# Nanobody changes at a Collinsella DNA methyltransferase interface

Target, a Collinsella DNA methyltransferase (possibly a single domain): MGKVLDEDLVYEILSVVAEIPAGCVASYGQIARLIGREKNSRLVGAVLSEADRYGDYPCHRVVNHAGRLAPNFPDQRALLTEEGVAFRDNGCVDMKKHQWNE

Starting nanobody: QVQLQESGGGLVQAGGSLRLSCTTSGLTFGPAIASWFRQAPGEEREFVGAIIVSKDKTDYADSVKGRFTISRDNAKNTFYLQMNSLKTEDTAVYYCAASERSSSYSYSGKVYWGQGTQVTVSS

Modelled complex:
């Protein structure tokens, strides 16, 4: 088992993730900035990998700054496609069209 | 117990066609999302295509659009990858993957994998 994450921090991150609208995406760095932890975007990824323990969250809407999908999330592409998200030839999300304007 | 079995792989000449099958068992309501991925030696696993079952909506990687088609046969619990106009670059082990409806929204949701089937496209 991995280390137990700080639940207050988990809640902060997941609350931001829950606000991402369908058809939009946010980057890990964007979420980290919104919770005041801009230098620790890897922490966002760690929380998302454990999100099932805390409920049903739209984790598929989180991508890296270039729009790259998570390599261990095989359904992510299909879930985003269902919401009308467009992809570039390299398989990254078209961030100009879909990045969340929080 | 959930099981996915791929079949239909093999050796084919460039320009040829091949149809892969993925038979699912143990999924109470069948898959919510069924997908194909592929992996060439020394490469990361790459998305090929998926079907969102409730919407009968397909999506494909740009590298295979217009050449590959996903379809399904509900009576046989099987989904297919029809591969046409094959190129040497399509050489890979092809894996099917399926997820249940309740597990589709999270990074750690349950996705089941087949064992893979080798496709080799010779020039």
């Amino acid at each position: 088992m991995g280390k137990v994450l700080d639940e207050d921090l988990v809640y902060e991150i997941l609350s931001v993730v829950a606000e991402i609208p369908a058809g939009c995406v946010a980057s890990y760095g964007q979420i980290a900035r919104l919770i005041g932890r801009e230098k620790n975007s890897r922490l966002v990824g760690a929380v998302l990998s454990e999100a099932d323990r805390y409920g049903d969250y739209p984790c598929h809407r989180v991508v890296n700054h270039a729009g790259r999908l998570a390599p261990n999330f095989p359904d992510q592409r299909a879930l985003l496609t269902e919401e009308g998200v467009a992809f570039r030839d390299n398989g990254c999300v078209d961030m100009k069209k879909h990045q969340w304007n929080e | 117990q959930v099981q996915l079995q791929e079949s239909g792989g093999g050796l084919v000449q460039a320009g040829g066609s091949l149809r892969l099958s993925c038979t699912t068992s143990g999924l109470t309501f069948g898959p919510a999302i069924a997908s194909w991925f592929r992996q060439a030696p020394g490469e990361e696993r790459e998305f090929v295509g998926a079907i969102i079952v409730s919407k009968d909506k397909t999506d494909y990687a740009d590298s295979v659009k217009g050449r590959f088609t996903i379809s399904r046969d509900n009576a046989k619990n099987t989904f297919y990858l029809q591969m046409n106009s094959l190129k040497t670059e399509d050489t890979a082990v092809y894996y099917c993957a399926a997820s249940e409806r309740s597990s589709s929204y999270s990074y750690s949701g349950k996705v089941y994998w087949g064992q893979g089937t080798q496709v080799t496209v010779s020039s």

The site combines helices and loops, with acidic residues (target Asp52, Asp75 and Glu82) around a nonpolar patch (target Phe73, Pro74, Ala78 and Leu79). The nanobody's CDR3 reaches target Ser49, Asp52, His60 and Phe73, while CDR1 and CDR2 lie along the helix from Asp75 to Glu82. Framework residues cover target Pro74 and Arg77.

All structures and affinity shifts here come from a model's predictions, with nothing measured. Both chains are numbered sequentially, without an antibody scheme. Every change is in the nanobody, and each mutant is built on and compared with the parent, the best design so far.

## 1. S108G

Ser108 in CDR3 hydrogen-bonds to target Asp52. With glycine here, predicted affinity probably decreases. Gly108 only grazes target Asn72, and losing the hydroxyl that meets the carboxylate may be the cost.

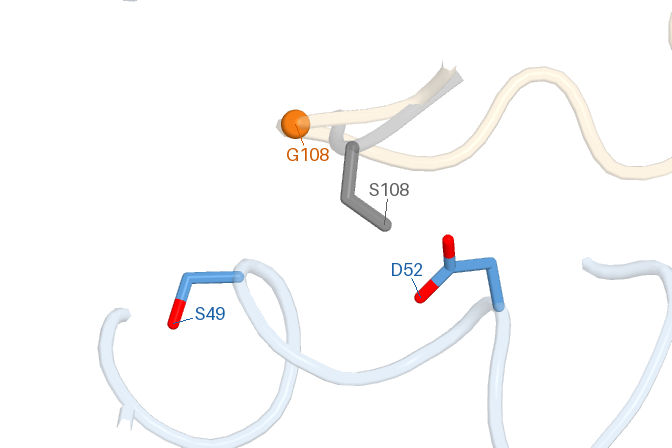
S108G beside target Ser49 and Asp52, with the old side chain gray, the new one orange and target residues blue. Only one of the repeated predictions is pictured each time, with dashes for its possible hydrogen bonds; the text goes by what most predictions agree on, which may be fewer bonds.

## 2. I33V

Ile33 in CDR1 rests against target Asp75, Ala78 and Leu79. Predicted affinity decreases sharply with valine, and the model finds no reliable binding position. Valine is just one carbon shorter, which suggests this patch needs isoleucine's full reach.

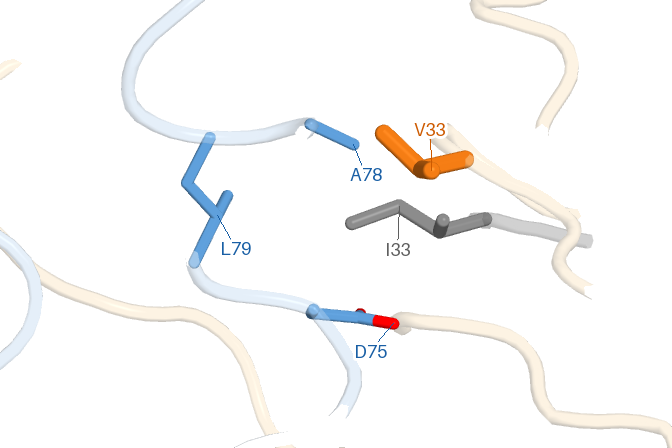
I33V with target Asp75, Ala78 and Leu79.

## 3. K55R

Lys55 in CDR2 lies against target Glu82. Arginine brings a large decrease in predicted affinity and leaves the docking uncertain. The positive charge is kept, so the bulkier guanidinium group may be what fits poorly.

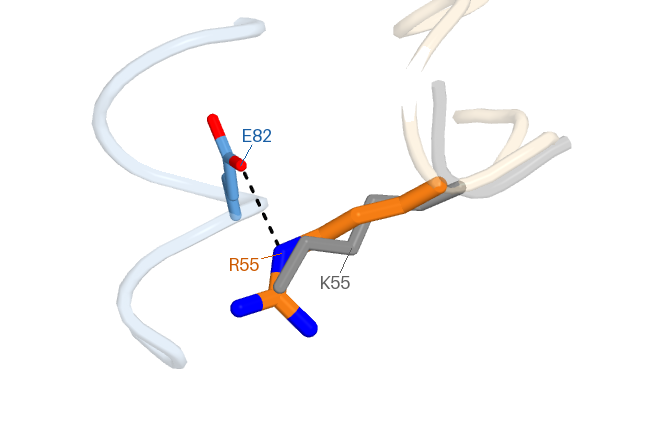
K55R next to target Glu82.

## 4. S106G

Ser106 in CDR3 is another hydrogen-bond partner of target Asp52. Predicted affinity decreases when it becomes glycine. Gly106 merely brushes target Leu48, Cys59 and Phe73. The missing hydroxyl or a more flexible loop could be responsible.

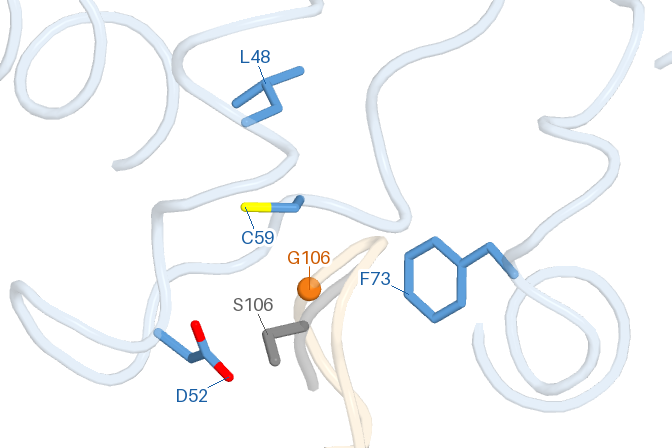
S106G among target Leu48, Asp52, Cys59 and Phe73.

## 5. S54K/S99K

Ser54 in CDR2 lightly touches target Glu82, and Ser99 in CDR3 hydrogen-bonds to target Asp75. The pair of lysines decreases predicted affinity steeply, with no dependable model of the complex. Long side chains may crowd these spots despite the complementary charge, though neither change is tested alone.

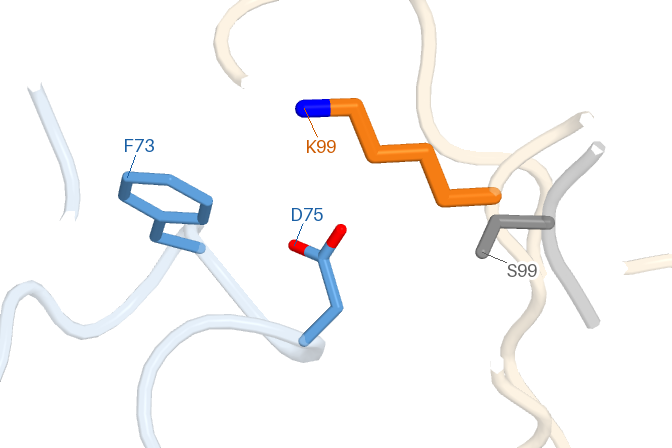
S99K with target Phe73 and Asp75.

## 6. S99Y/V111Y

Ser99 bonds to target Asp75, while Val111 in CDR3 sits on target Pro74. This mutant shows a large decrease in predicted affinity and cannot be placed with confidence. Two aromatic rings may be too much where small residues fit before.

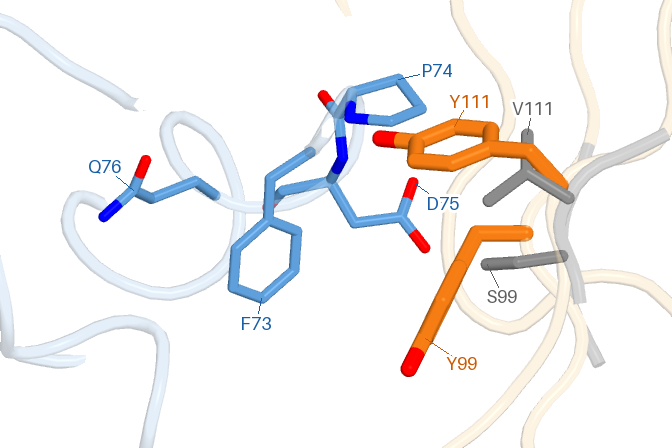
S99Y/V111Y laid onto the parent's pose, near target Phe73, Pro74, Asp75 and Gln76.

## 7. S106D

Aspartate replaces Ser106, whose hydroxyl bonds to target Asp52. Predicted affinity decreases heavily, and no convincing complex emerges. A carboxylate facing another carboxylate is likely to be repelled.

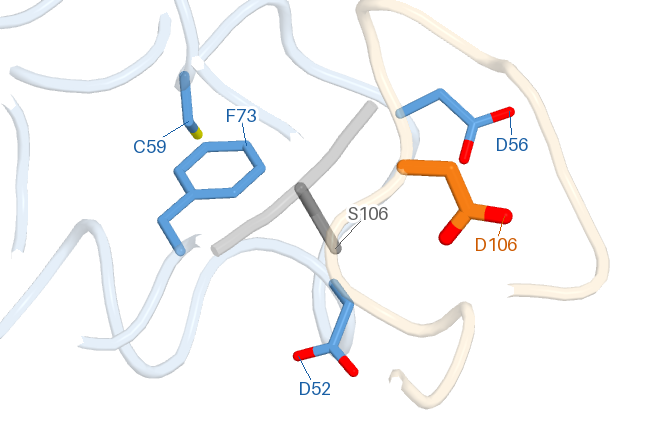
S106D amid target Asp52, Asp56, Cys59 and Phe73.

## 8. Y107H

Tyr107 in CDR3 nestles against target Ser49, Ala70, Asn72 and Phe73. Histidine decreases predicted affinity, and the nanobody's placement becomes unreliable. The smaller, more polar ring may be a poor partner for the greasy surface around target Phe73.

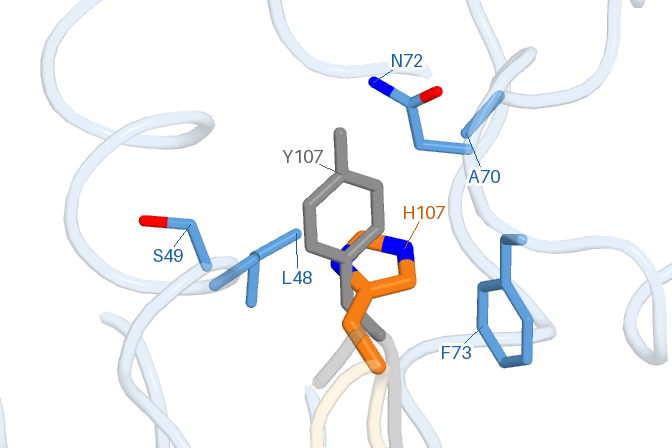
Y107H with target Leu48, Ser49, Ala70, Asn72 and Phe73.

## 9. S108N

Asparagine replaces Ser108 and its hydroxyl contact with target Asp52. Predicted affinity increases. Asn108 still hydrogen-bonds to that aspartate, now packs against it, and also bonds to the backbone of target Ser49. The longer amide seems to bridge partners that serine cannot span. This mutant becomes the parent.

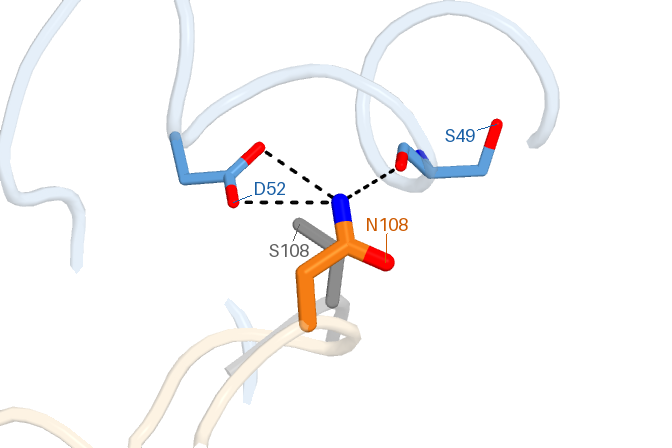
S108N beside target Ser49 and Asp52.

## 10. I52V/S99G

Ile52 in CDR2 leans on target Ala78 and Glu82, and Ser99 bonds to target Asp75. Trimming both gives a steep decrease in predicted affinity, with no trustworthy pose. Lost packing, the lost hydroxyl or both could explain it.

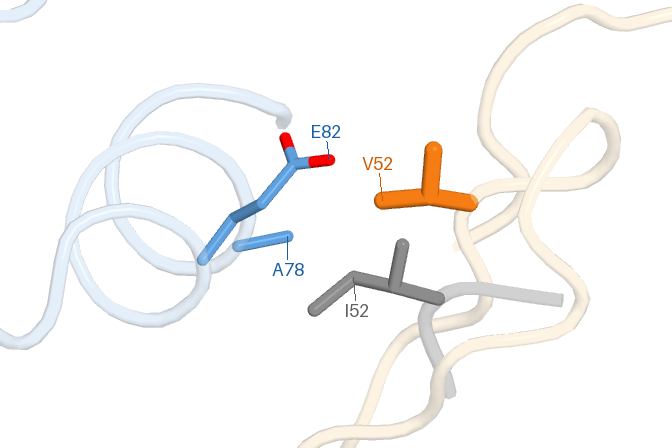
I52V with target Ala78 and Glu82.

## 11. D59E/Y107F

Asp59 in CDR2 forms a salt bridge with target Arg77 and hydrogen-bonds to target Thr81. In this parent, Tyr107 hydrogen-bonds to target Tyr28 and contacts target Leu48, Ser49, Cys59, Ala70 and Phe73. Predicted affinity decreases greatly, and the binding mode is unresolved. Glutamate may overshoot aspartate's partners, and phenylalanine lacks the hydroxyl, but the two effects cannot be separated.

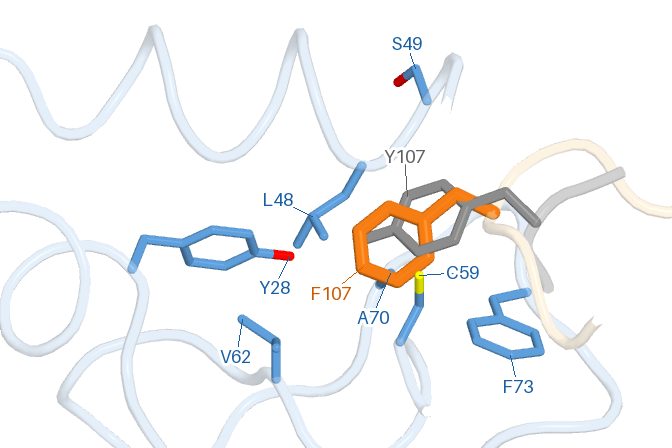
Y107F surrounded by target Tyr28, Leu48, Ser49, Cys59, Val62, Ala70 and Phe73.

## 12. I52V/Y105F

Ile52 contacts target Ala78 and Glu82, while Tyr105 in CDR3 lies on target His60 and Leu79. The result is a large decrease in predicted affinity, without a credible docked structure. Both mutants carrying I52V fare badly, which casts suspicion on the shorter side chain, but each has a second change that could be at fault.

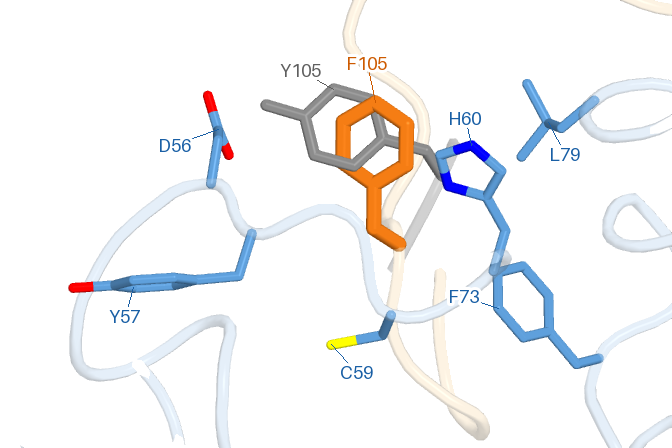
Y105F near target Asp56, Tyr57, Cys59, His60, Phe73 and Leu79.

## 13. A34V/Y107M

Ala34 in CDR1 has no consistent target contact, whereas Tyr107 bonds to target Tyr28 and packs between target Leu48, Ser49, Cys59, Ala70 and Phe73. Together the changes increase predicted affinity.

Val34 also stays clear of the target. Met107 contacts only target Ser49 and Phe73, and nanobody Tyr105 gains a backbone-to-backbone hydrogen bond with target His60. Flexible, nonpolar methionine may let CDR3 settle better, or valine may firm up the nanobody's fold. Neither can be credited alone, and both pass into the new parent.

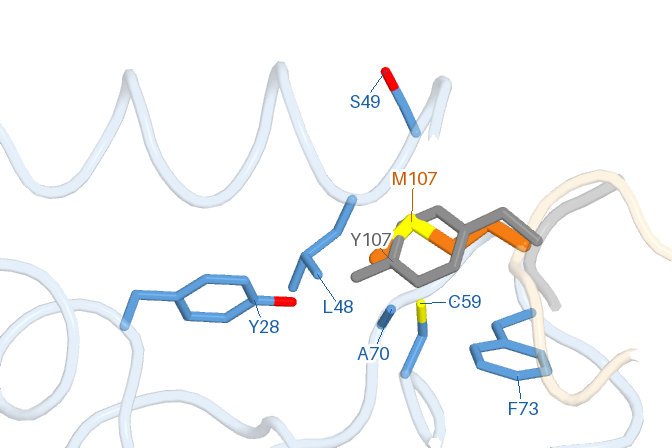
Y107M with target Tyr28, Leu48, Ser49, Cys59, Ala70 and Phe73.

## 14. K55Q

Lys55 now forms a salt bridge with target Glu82 as well as lying against it. With glutamine, predicted affinity increases. Gln55 hardly reaches the glutamate, so the contacts do not explain the gain. Alongside K55R, this suggests that positive charge is not what the position needs. K55Q is carried forward.

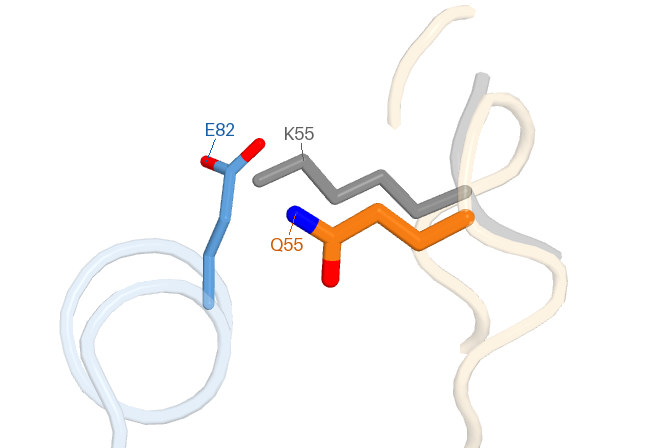
K55Q next to target Glu82.

## 15. S106V

In the current parent, Ser106 only skims target Leu48, Asp52, Cys59 and Phe73. Valine decreases predicted affinity. Val106 presses on target Asp52, and nanobody Asn108 trades its hydrogen bond with that residue for one with target Asn72. Farther off, nanobody Ile52 shifts from target Thr81 to Ala78, and nanobody Gln55 bonds to target Glu82. The branched, nonpolar side chain may disturb the polar arrangement around the aspartate.

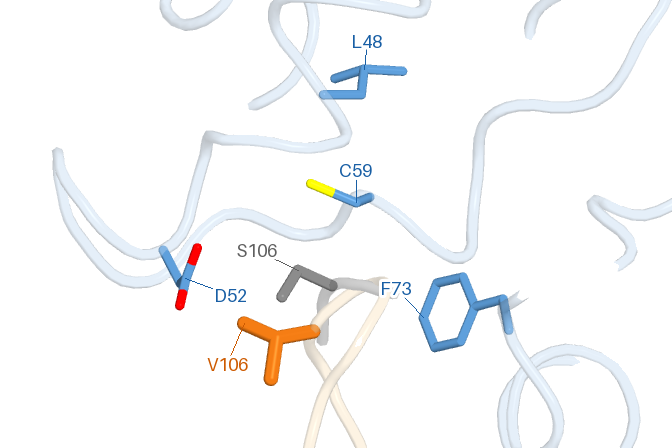
S106V among target Leu48, Asp52, Cys59 and Phe73.

## 16. V111Y

Val111 rests on target Pro74. As a lone change, tyrosine causes a decrease in predicted affinity. Tyr111 spreads over target Phe73, Pro74 and Asp75, and nanobody Ala97 and Gln55 pick up contacts with target Pro74 and Glu82, respectively. However, nanobody Ile52 and Lys57 both let go of target Thr81, including the lysine's hydrogen bond to its backbone. The ring appears to gain local contact by tilting CDR2 out of place.

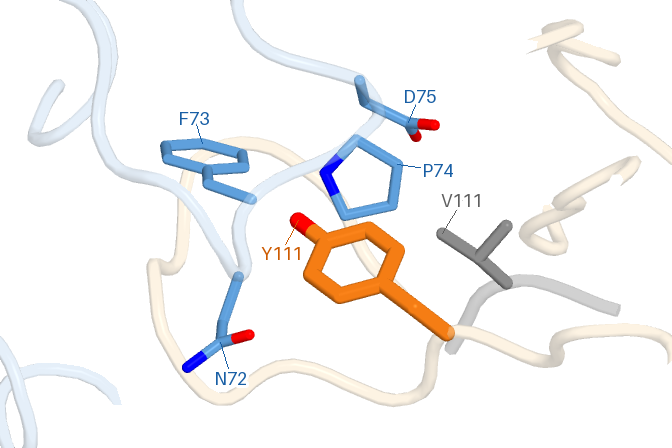
V111Y with target Asn72, Phe73, Pro74 and Asp75.

## 17. S54R/V111Y

Ser54 has no lasting target contact in this parent, and Val111 sits on target Pro74. Predicted affinity decreases sharply. Tyr111 again covers target Phe73, Pro74 and Asp75, and nanobody Ile52 and Lys57 again lose target Thr81. The decrease is larger than for V111Y alone, which points to an added cost from Arg54. It makes no steady contact, so the reason is unclear.

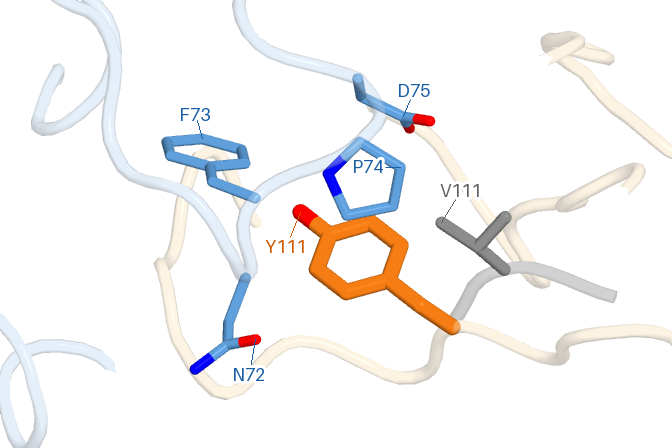
V111Y from the S54R/V111Y mutant, beside target Asn72, Phe73, Pro74 and Asp75.

## Best design

The best design is mutant 14, which carries A34V/K55Q/Y107M/S108N. Its predicted affinity is far higher than the starting nanobody's, and its interface is modelled with confidence.

Sequence: QVQLQESGGGLVQAGGSLRLSCTTSGLTFGPAIVSWFRQAPGEEREFVGAIIVSQDKTDYADSVKGRFTISRDNAKNTFYLQMNSLKTEDTAVYYCAASERSSSYSMNGKVYWGQGTQVTVSS

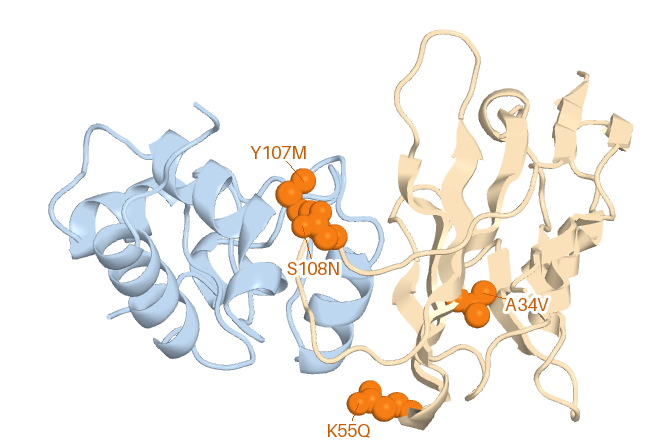
The final complex, with the target pale blue, the nanobody pale orange and the side chains that differ from the start as orange spheres.

## What the target wants

Near target Asp52, the predictions favor small, neutral polar side chains on the nanobody. Asparagine at 108 bonds to both the aspartate and the Ser49 backbone, and serine at 106 outperforms glycine, valine and aspartate. Against target Phe73 they favor methionine at 107, tested only with Val34. Nanobody Tyr105 pairs with the backbone of target His60.

On the nonpolar patch, they favor isoleucine at 33 and compact valine at 111, with framework Phe37 and Trp113 also covering target Pro74. Along the adjoining helix, the best design keeps Ser99 on target Asp75, Asp59 on target Arg77 and Thr81, and Ile52 and Lys57 on target Thr81. Positions 52, 59, 99 and 105 are only changed in pairs, so their individual requirements are less certain. Neutral glutamine is preferred at 55, and nanobody Arg101 provides a salt bridge to target Glu82.

The predictions argue against shortening Ile33, putting an acid at 106 or histidine at 107, and adding bulk at 111 that costs the grip on target Thr81. Although the site is acidic, every mutant that introduces lysine or arginine at 54, 55 or 99 has much lower predicted affinity.